The binder covers a patch of the cobalamin biosynthesis protein CbiX where an exposed helix lies beside a strand and its adjoining loops. The helix offers side chains to pack against, while the strand and loops offer backbone groups for hydrogen bonds. Nothing here rests on binding measurements: all structures and outcomes are predicted.

The target sequence is: MAGRALVLFAHGARDARWREPFDRLRERLAAQQPDVDTRLAFLELMAPDLPGTIADLAANGTQSITIVPVFFGQGGHLRRDLPALVAQCTQAHPALSIRCADAVGEDDAVLDAIAGYCVRQLG

The starting binder, a nanobody numbered sequentially along its chain, is: EVQLVESGGGLVQPGGSLRLSCAASGSFFEVELMAWYRQAPGKGRELVAGIIGGDRIKYADSVKGRFTISRDNAKNTLYLQMNSLRPEDTAVYYCAFLLEGRGGSELEKYWGQGTLVTVSS

The predicted pose of the binder on its target:
């Protein structure tokens, strides 16, 4: 057992219902990858944040963490804030293998799925 | 394809100085973390000094005032100037870079092979 975790990283919002699609995504991932500790963390306005999530995973014996930003586009704050957060966590946890993937909105297969959904709305 | 190569380690007497270098080669866009870690025999790897975002420098308490971290962006080289060396500084020193790939969201950490520093009387 490699002690692997996947952290879905989302922006966060004041309205608690905003997280519901991300909760559904996490549940789907957990079902598909039962041996992977799947977490949801937020940039702001919602708990938990990324540094806290990484620290908790480290304390629970996790060895490898993949961070997946669940964003369609990249805003200016996020473009600077996310790399700084990942660098902070990487510096603090040398025993962890931490990697941050491209945001989901950069992935062609994700775009294909979204386009398929859009086409289905045409009737 | 990214490689980090440390150099500058060796045997030195207490009170002496060494300068470590870490040269990065390969294809990457930006460096988000440049850091030195060390691992003494029987111990875990610990942070010695780090630079986040090119301007946020942190030192371990045990090396403050004695060690200076610096970088040369033109050569993608990280340095560690170690002065007033003590036997407890004996360790294998590793550099680590967190690199940003194409598109600006993909981040991956790379380690060097390590360079041995021995401080003995």
């Amino acid at each position: 057992m490699a002690g692997r975790a996947l952290v879905l990283f989302a922006h966060g919002a004041r309205d608690a219902r905003w997280r519901e699609p991300f909760d559904r995504l996490r549940e789907r991932l957990a079902a598909q990858q039962p041996d992977v500790d799947t977490r949801l963390a937020f940039l702001e306005l919602m708990a938990p944040d990324l540094p806290g999530t990484i620290a908790d995973l480290a304390a629970n014996g996790t060895q490898s963490i993949t961070i997946v930003p669940v964003f369609f586009g990249q805003g200016g704050h996020l473009r600077r804030d996310l790399p700084a957060l990942v660098a902070q966590c990487t510096q603090a946890h040398p025993a962890l293998s931490i990697r941050c993937a491209d945001a989901v909105g950069e992935d062609d297969a994700v775009l294909d799925a979204i386009a398929g959904y859009c086409v289905r709305q045409l009737g | 394809e990214v490689q980090l190569v440390e150099s500058g380690g060796g045997l030195v007497q207490p009170g002496g100085s060494l300068r470590l270098s870490c040269a990065a080669s390969g294809s990457f866009f930006e460096v988000e973390l440049m850091a030195w870690y060390r691992q003494a025999p029987g111990k875990g790897r610990e942070l010695v000094a780090g630079i986040i975002g090119g301007d946020r420098i942190k030192y371990a308490d045990s090396v403050k005032g004695r060690f200076t971290i610096s970088r040369d962006n033109a050569k993608n080289t990280l340095y560690l100037q170690m002065n007033s060396l003590r036997p407890e500084d004996t360790a294998v020193y590793y550099c680590a870079f967190l690199l940003e790939g194409r598109g600006g969201s993909e981040l991956e950490k790379y380690w060097g092979q390590g360079t041995l520093v021995t401080v003995s009387s």

At the outset, binder residues E32, L33, L47, I52 and L98 rest on the helix, and framework Y37 hydrogen-bonds to its end. The third binding loop, CDR3, follows the strand, with L107 pairing backbone to backbone with target C100. Each round mutates the incumbent, the best design so far.

Round 1 makes K109Q in CDR3, and the variant's affinity is estimated to be far lower than that of the starting design. The lysine lies against target T90 and hydrogen-bonds to the backbone of target L96. Glutamine is shorter and uncharged, and may serve less well in this setting, but the variant cannot be placed reliably on the target, so its contacts are unknown.

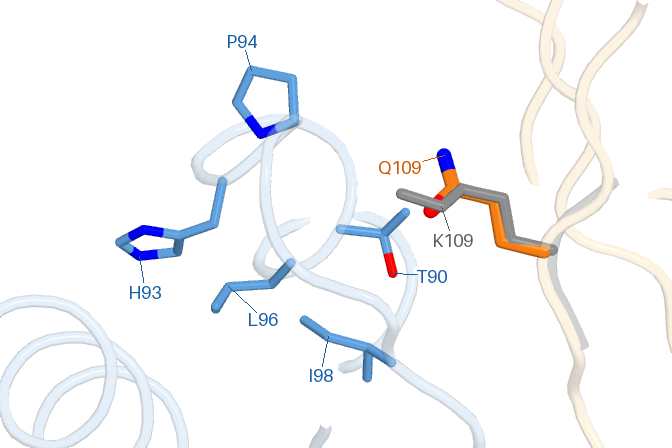
K109Q is shown near target T90, P94 and L96, with the old side chain gray, the new one orange and target residues blue. In every panel, a dashed line is a polar contact in that particular model; the text follows the consensus of the predictions, so the two can differ.

With E32D/S105I in round 2, the modelled complex seems much more loosely bound. In the incumbent, E32 of CDR1 leans on target P83, and S105 of CDR3 hydrogen-bonds to target D102. The mutations shorten one side chain and remove the other's hydroxyl. No dependable binding geometry emerges, and neither mutation can be blamed alone.

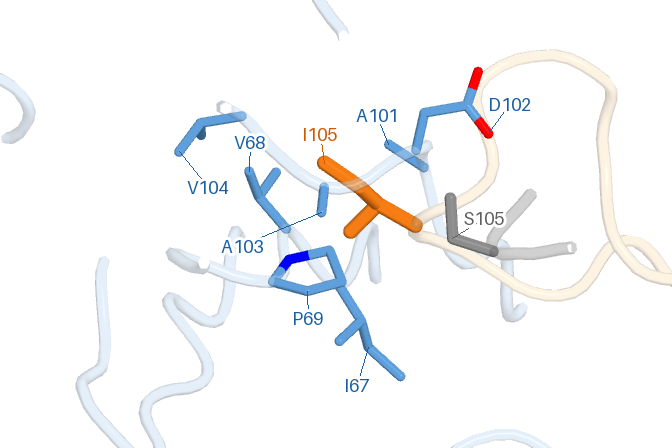
S105I is shown near target P69, A101 and D102, with the variant laid onto the incumbent's pose.

After I52L/R102Y in round 3, predicted affinity is far lower. I52 in CDR2 sits against target A87, Q88 and Q91, whereas binder R102 in CDR3 has no lasting partner. Disturbed packing on the helix is a plausible cause, though the variant's position is uncertain and the tyrosine may contribute.

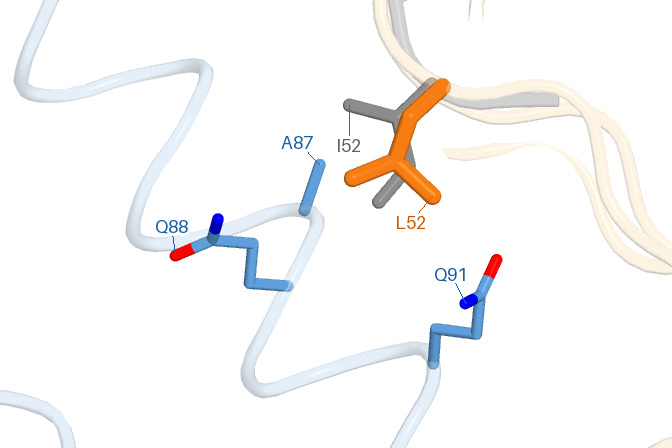
I52L is shown beside target A87, Q88 and Q91.

Round 4 tries L33W in CDR1, and estimated affinity falls far below the incumbent's. The leucine fits against target T90 and Q91. A bulky indole may not find room there, although the model settles on no clear arrangement that would confirm a clash.

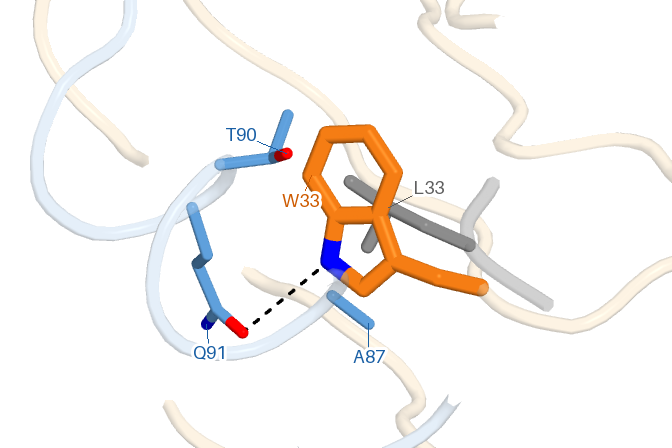
L33W is shown beside target A87, T90 and Q91.

With L33I/K58S/G103Y in round 5, the predicted complex appears much looser. Isoleucine moves the branch point of the side chain facing target T90 and Q91. Binder K58 in CDR2 only grazes target Q91, and binder G103 only grazes target R79, but replacing glycine also restricts how CDR3 can bend. Without a trustworthy structure, these effects cannot be separated.

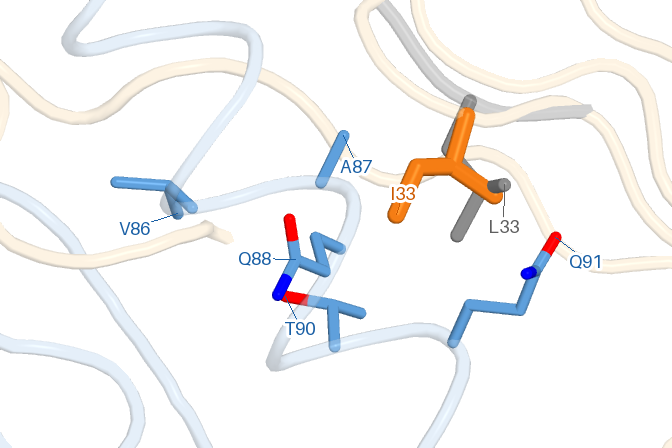
L33I is shown near target A87, T90 and Q91, with the variant superimposed on the incumbent's pose.

After E100R in round 6, computed affinity is far higher, and the variant becomes the incumbent. The glutamate in CDR3 has no steady contact, while the arginine brushes target R79 and P83. Nearby, binder S105 gains a backbone hydrogen bond to target D102. Such light contacts hardly explain so large a gain, especially as one arginine now approaches another; the loop may simply be better seated.

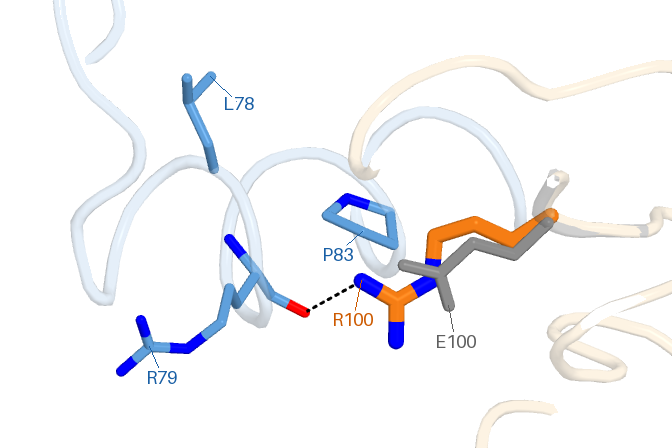
E100R is shown near target L78, R79 and P83.

Round 7 tests I52L alone, and its affinity is estimated to be far below the incumbent's. The isoleucine contacts target A87 and Q91, whereas the leucine variant finds no convincing placement. Because the two residues are isomers, the loss suggests sensitivity to shape more than to hydrophobicity.

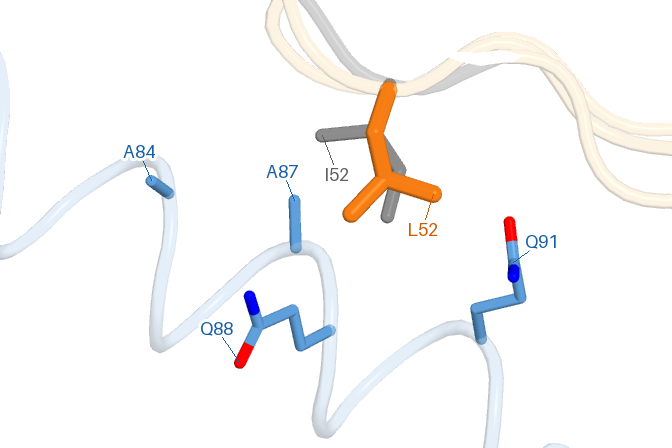
I52L is shown with target A84, A87, Q88 and Q91.

With S105L in round 8, the modelled complex seems more tightly bound, and the mutation is kept. The serine hydrogen-bonds to the backbone of target A101 and A103. Leucine gives up those bonds, retains its own backbone bond to target D102, and nestles among target P69, Q74, L78, L82 and P83. Covering this largely nonpolar patch probably more than repays the lost hydroxyl.

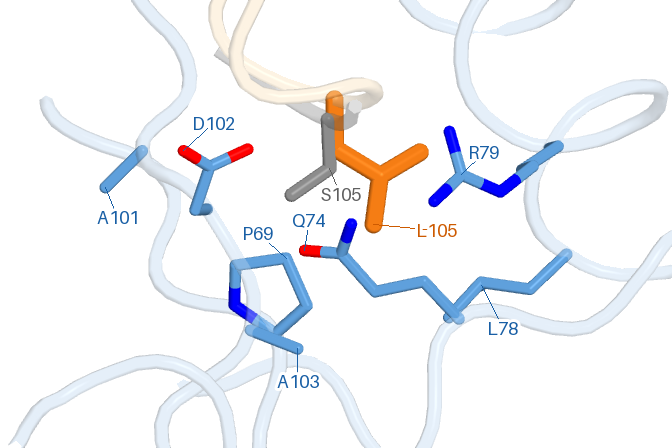
S105L is shown among target P69, Q74, L78 and D102.

After D55G in round 9, predicted affinity is far lower. Neither residue at this CDR2 position makes sustained contact with the target, but binder I52 loses its packing against target A87. Glycine may loosen the loop that presents I52, an indirect way to weaken an interface.

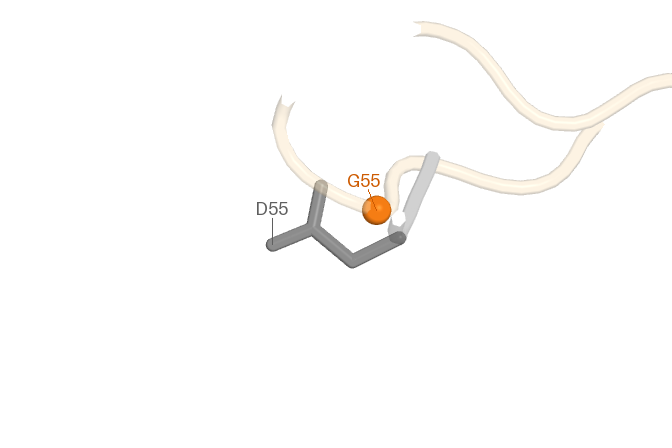
D55G is shown with no target residue close enough to be drawn.

Round 10 makes E106N in CDR3, and estimated affinity is close to that of the incumbent, which stays. The glutamate lies against target D102, placing like charges together. Asparagine removes both the repulsion and the packing while preserving the backbone hydrogen bond to that aspartate. The effects may cancel, or both may be small.

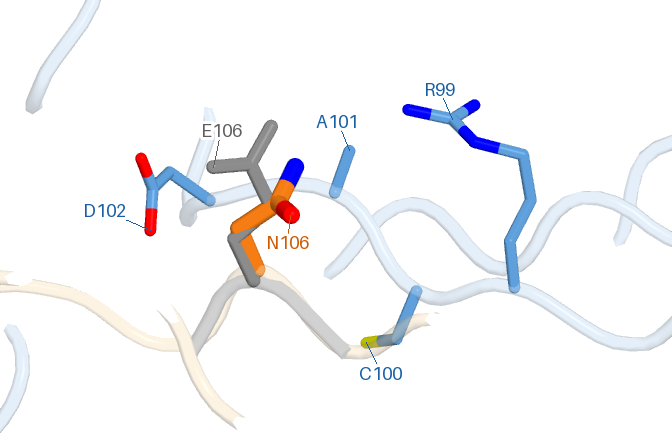
E106N is shown near target R99, A101 and D102.

With L107V in round 11, the computed complex seems far more loosely bound. Valine keeps the backbone pairing with target C100 and still touches target V86 and C100, but no longer reaches target P83. Binder Y37 loses packing on target Q91, and binder G103 loses its bond to target Q74. New hydrogen bonds from binder R100 and G103 to target R79 apparently cannot compensate, suggesting that leucine's reach matters.

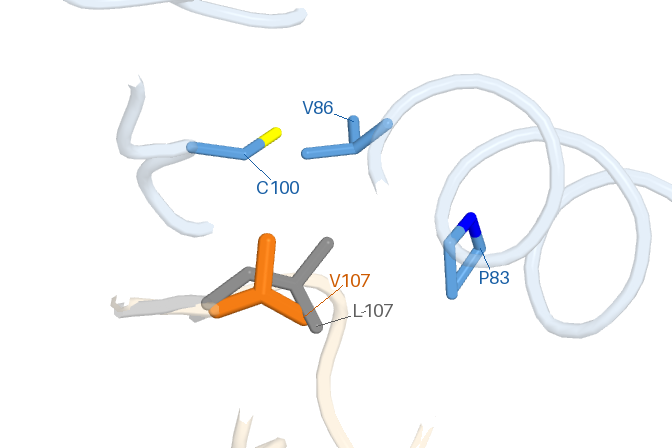
L107V is shown against target P83, V86 and C100.

After E106L/K109Q in round 12, predicted affinity is about the same, and the incumbent remains. L106 keeps the backbone bond to target D102 without the charge conflict. Q109 only skims the surface, where lysine packs against target T90 and bonds to the backbone of target P94 and L96. Binder E108 gains a salt bridge with target R99, and binder K58 meets target Q91 as Y37 lets go of it. Gains and losses seem to balance.

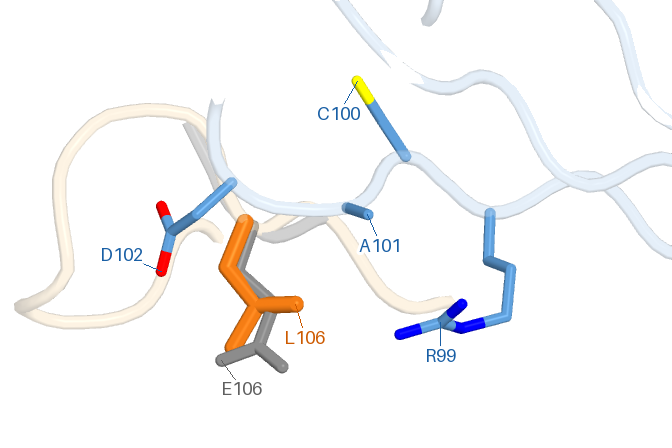
E106L is shown near target R99, C100 and D102.

Round 13 combines G101L/E106L/K109Q, and affinity is estimated to exceed the incumbent's, so all three mutations are carried forward. Binder positions 106 and 109 behave much as in round 12, from which this variant differs only by G101L. That leucine has no stable target contact, yet binder R100 and G103 gain hydrogen bonds to target R79, while Y37 loses its bonds to the helix. Replacing glycine may steady CDR3 in a useful conformation, at least alongside the other two mutations.

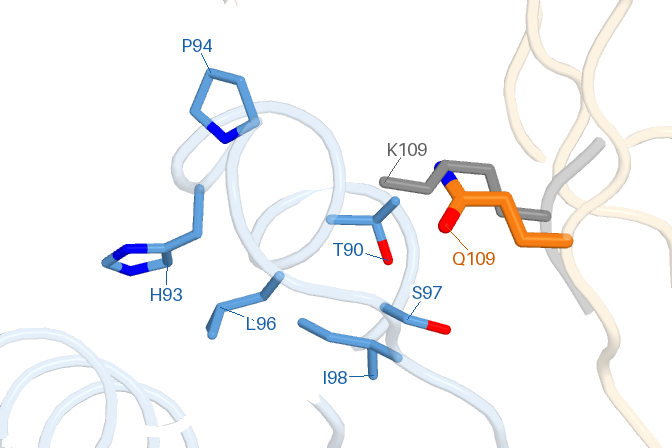
K109Q is shown near target T90, L96, S97 and I98.

With I52L/Q109R in round 14, the modelled complex appears much less tightly bound. Arginine recovers the lysine's packing on target T90 and its bonds to the backbone of target P94 and L96. L52 touches the same helix residues as isoleucine, but binder K58 and E108 lose their packing on target Q91 and R99, respectively. The contacts do not readily explain the size of the loss. Round 7 casts suspicion on I52L without clearing the arginine.

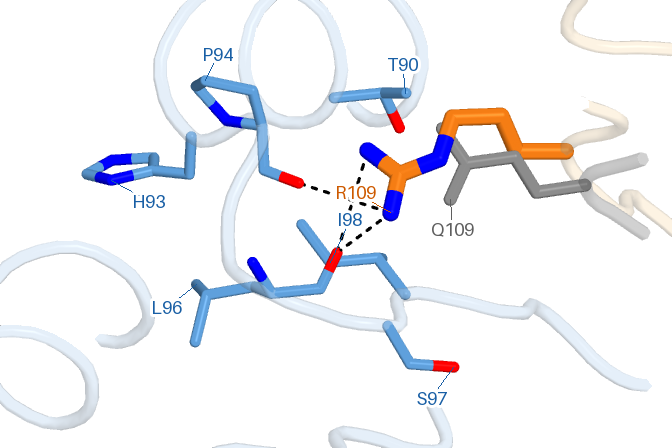
Q109R is shown near target T90, P94 and L96.

After G104N/L106F in round 15, computed affinity is lower. Where glycine makes only glancing contact, N104 packs against and hydrogen-bonds to target D102, and F106 adds packing on target A101. Binder E108, however, loses its packing against target R99. The added contacts may come at a cost in loop geometry, though neither mutation is tested alone.

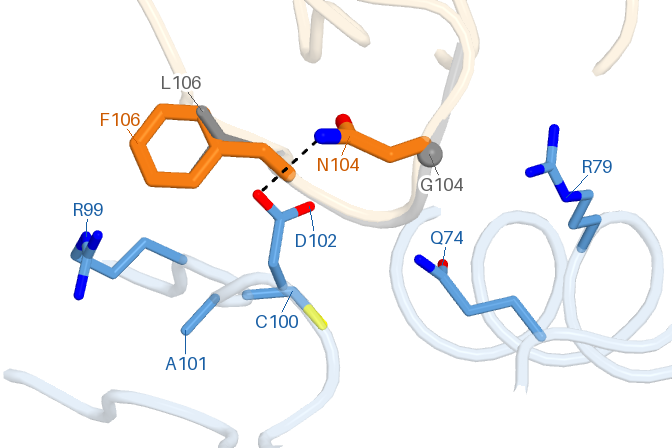
G104N/L106F is shown near target Q74, R79, A101 and D102.

Round 16 makes I52V/L105I/L106P, and estimated affinity is far lower than the incumbent's. The smaller V52 scarcely reaches the helix, and I105 loses target P69 and P83. Binder positions 105 and 106 both lose their backbone bonds to target D102, as G103 does to target R79. Proline lacks an amide hydrogen and constrains the backbone, so it could disrupt this stretch, but the other mutations may share responsibility.

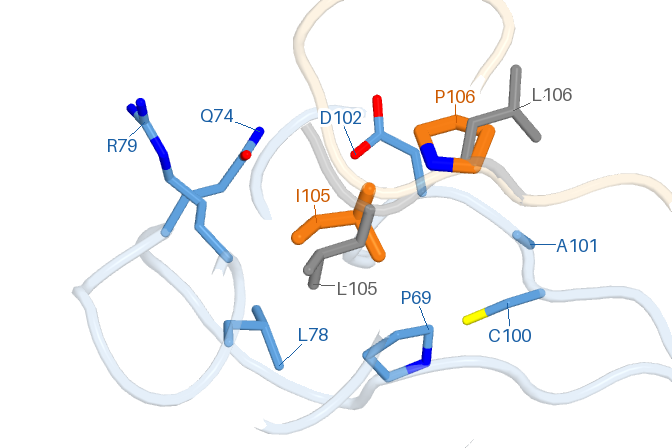
L105I/L106P is shown near target P69, Q74, L78 and D102.

With E32I/I52T in round 17, the predicted complex seems more tightly bound, and both mutations are kept. I32 maintains the contact with target P83, offering a nonpolar side chain to the proline ring in place of a charged one. T52 makes no steady contact, and binder L33 shifts from target T90 to A87. Binder K58 and L105 lose packing on target Q91 and P83, respectively. A better match at the proline may outweigh these losses, but the credit belongs to the pair.

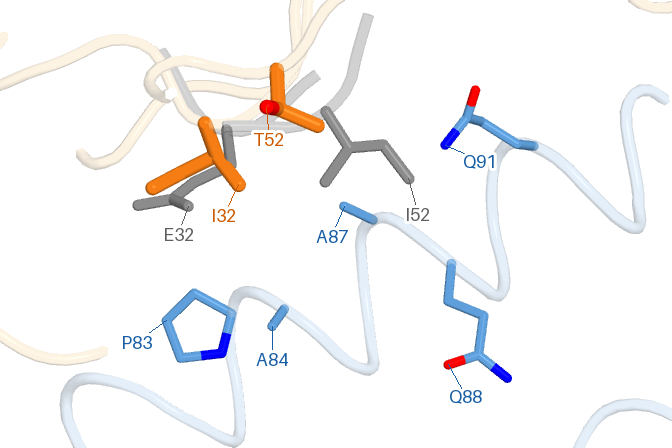
E32I/I52T is shown along target P83, A87, Q88 and Q91.

The best design overall carries E32I/I52T/E100R/G101L/S105L/E106L/K109Q. It is predicted to bind far better than the start, and its interface is modelled with confidence.

Its sequence is: EVQLVESGGGLVQPGGSLRLSCAASGSFFEVILMAWYRQAPGKGRELVAGITGGDRIKYADSVKGRFTISRDNAKNTLYLQMNSLRPEDTAVYYCAFLLRLRGGLLLEQYWGQGTLVTVSS

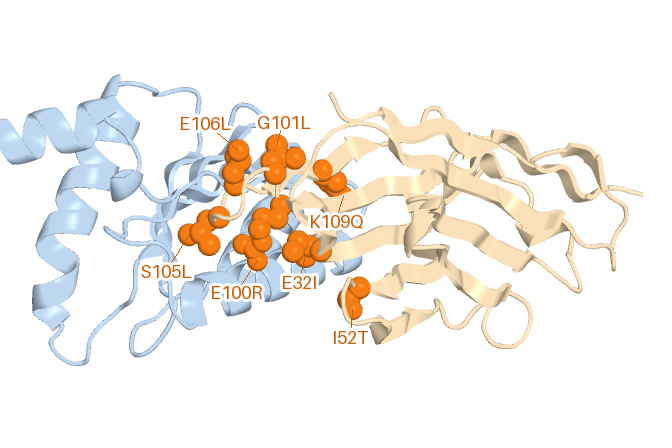
The whole final complex is shown with the target pale blue, the binder pale orange and the side chains that differ from the start as orange spheres.

The predictions favor a binder whose CDR3 combines backbone hydrogen bonds with well-fitted nonpolar side chains. Leucine at 105 covers target P69, Q74 and L78, and leucine at 107 spans target P83, V86 and C100, while the backbone from 105 to 107 bonds to target D102 and C100. Around this core, binder R100 and G103 hydrogen-bond to target R79, binder R102 forms a salt bridge with target D102, and binder E108 forms one with target R99. Along the helix, the favored design presents aliphatic side chains at binder positions 32, 33, 47 and 98.

Binder position 106 accepts glutamate, asparagine or leucine with its backbone bond intact. Glutamine at 109 is tolerated in the remodelled CDR3 but not in the starting one, and threonine at 52 is supported only together with I32. The predictions argue against shortening L107 to valine, enlarging L33 to tryptophan, and placing leucine at 52 or glycine at 55. Less directly, they also disfavor proline at 106, within the stretch whose backbone holds the target.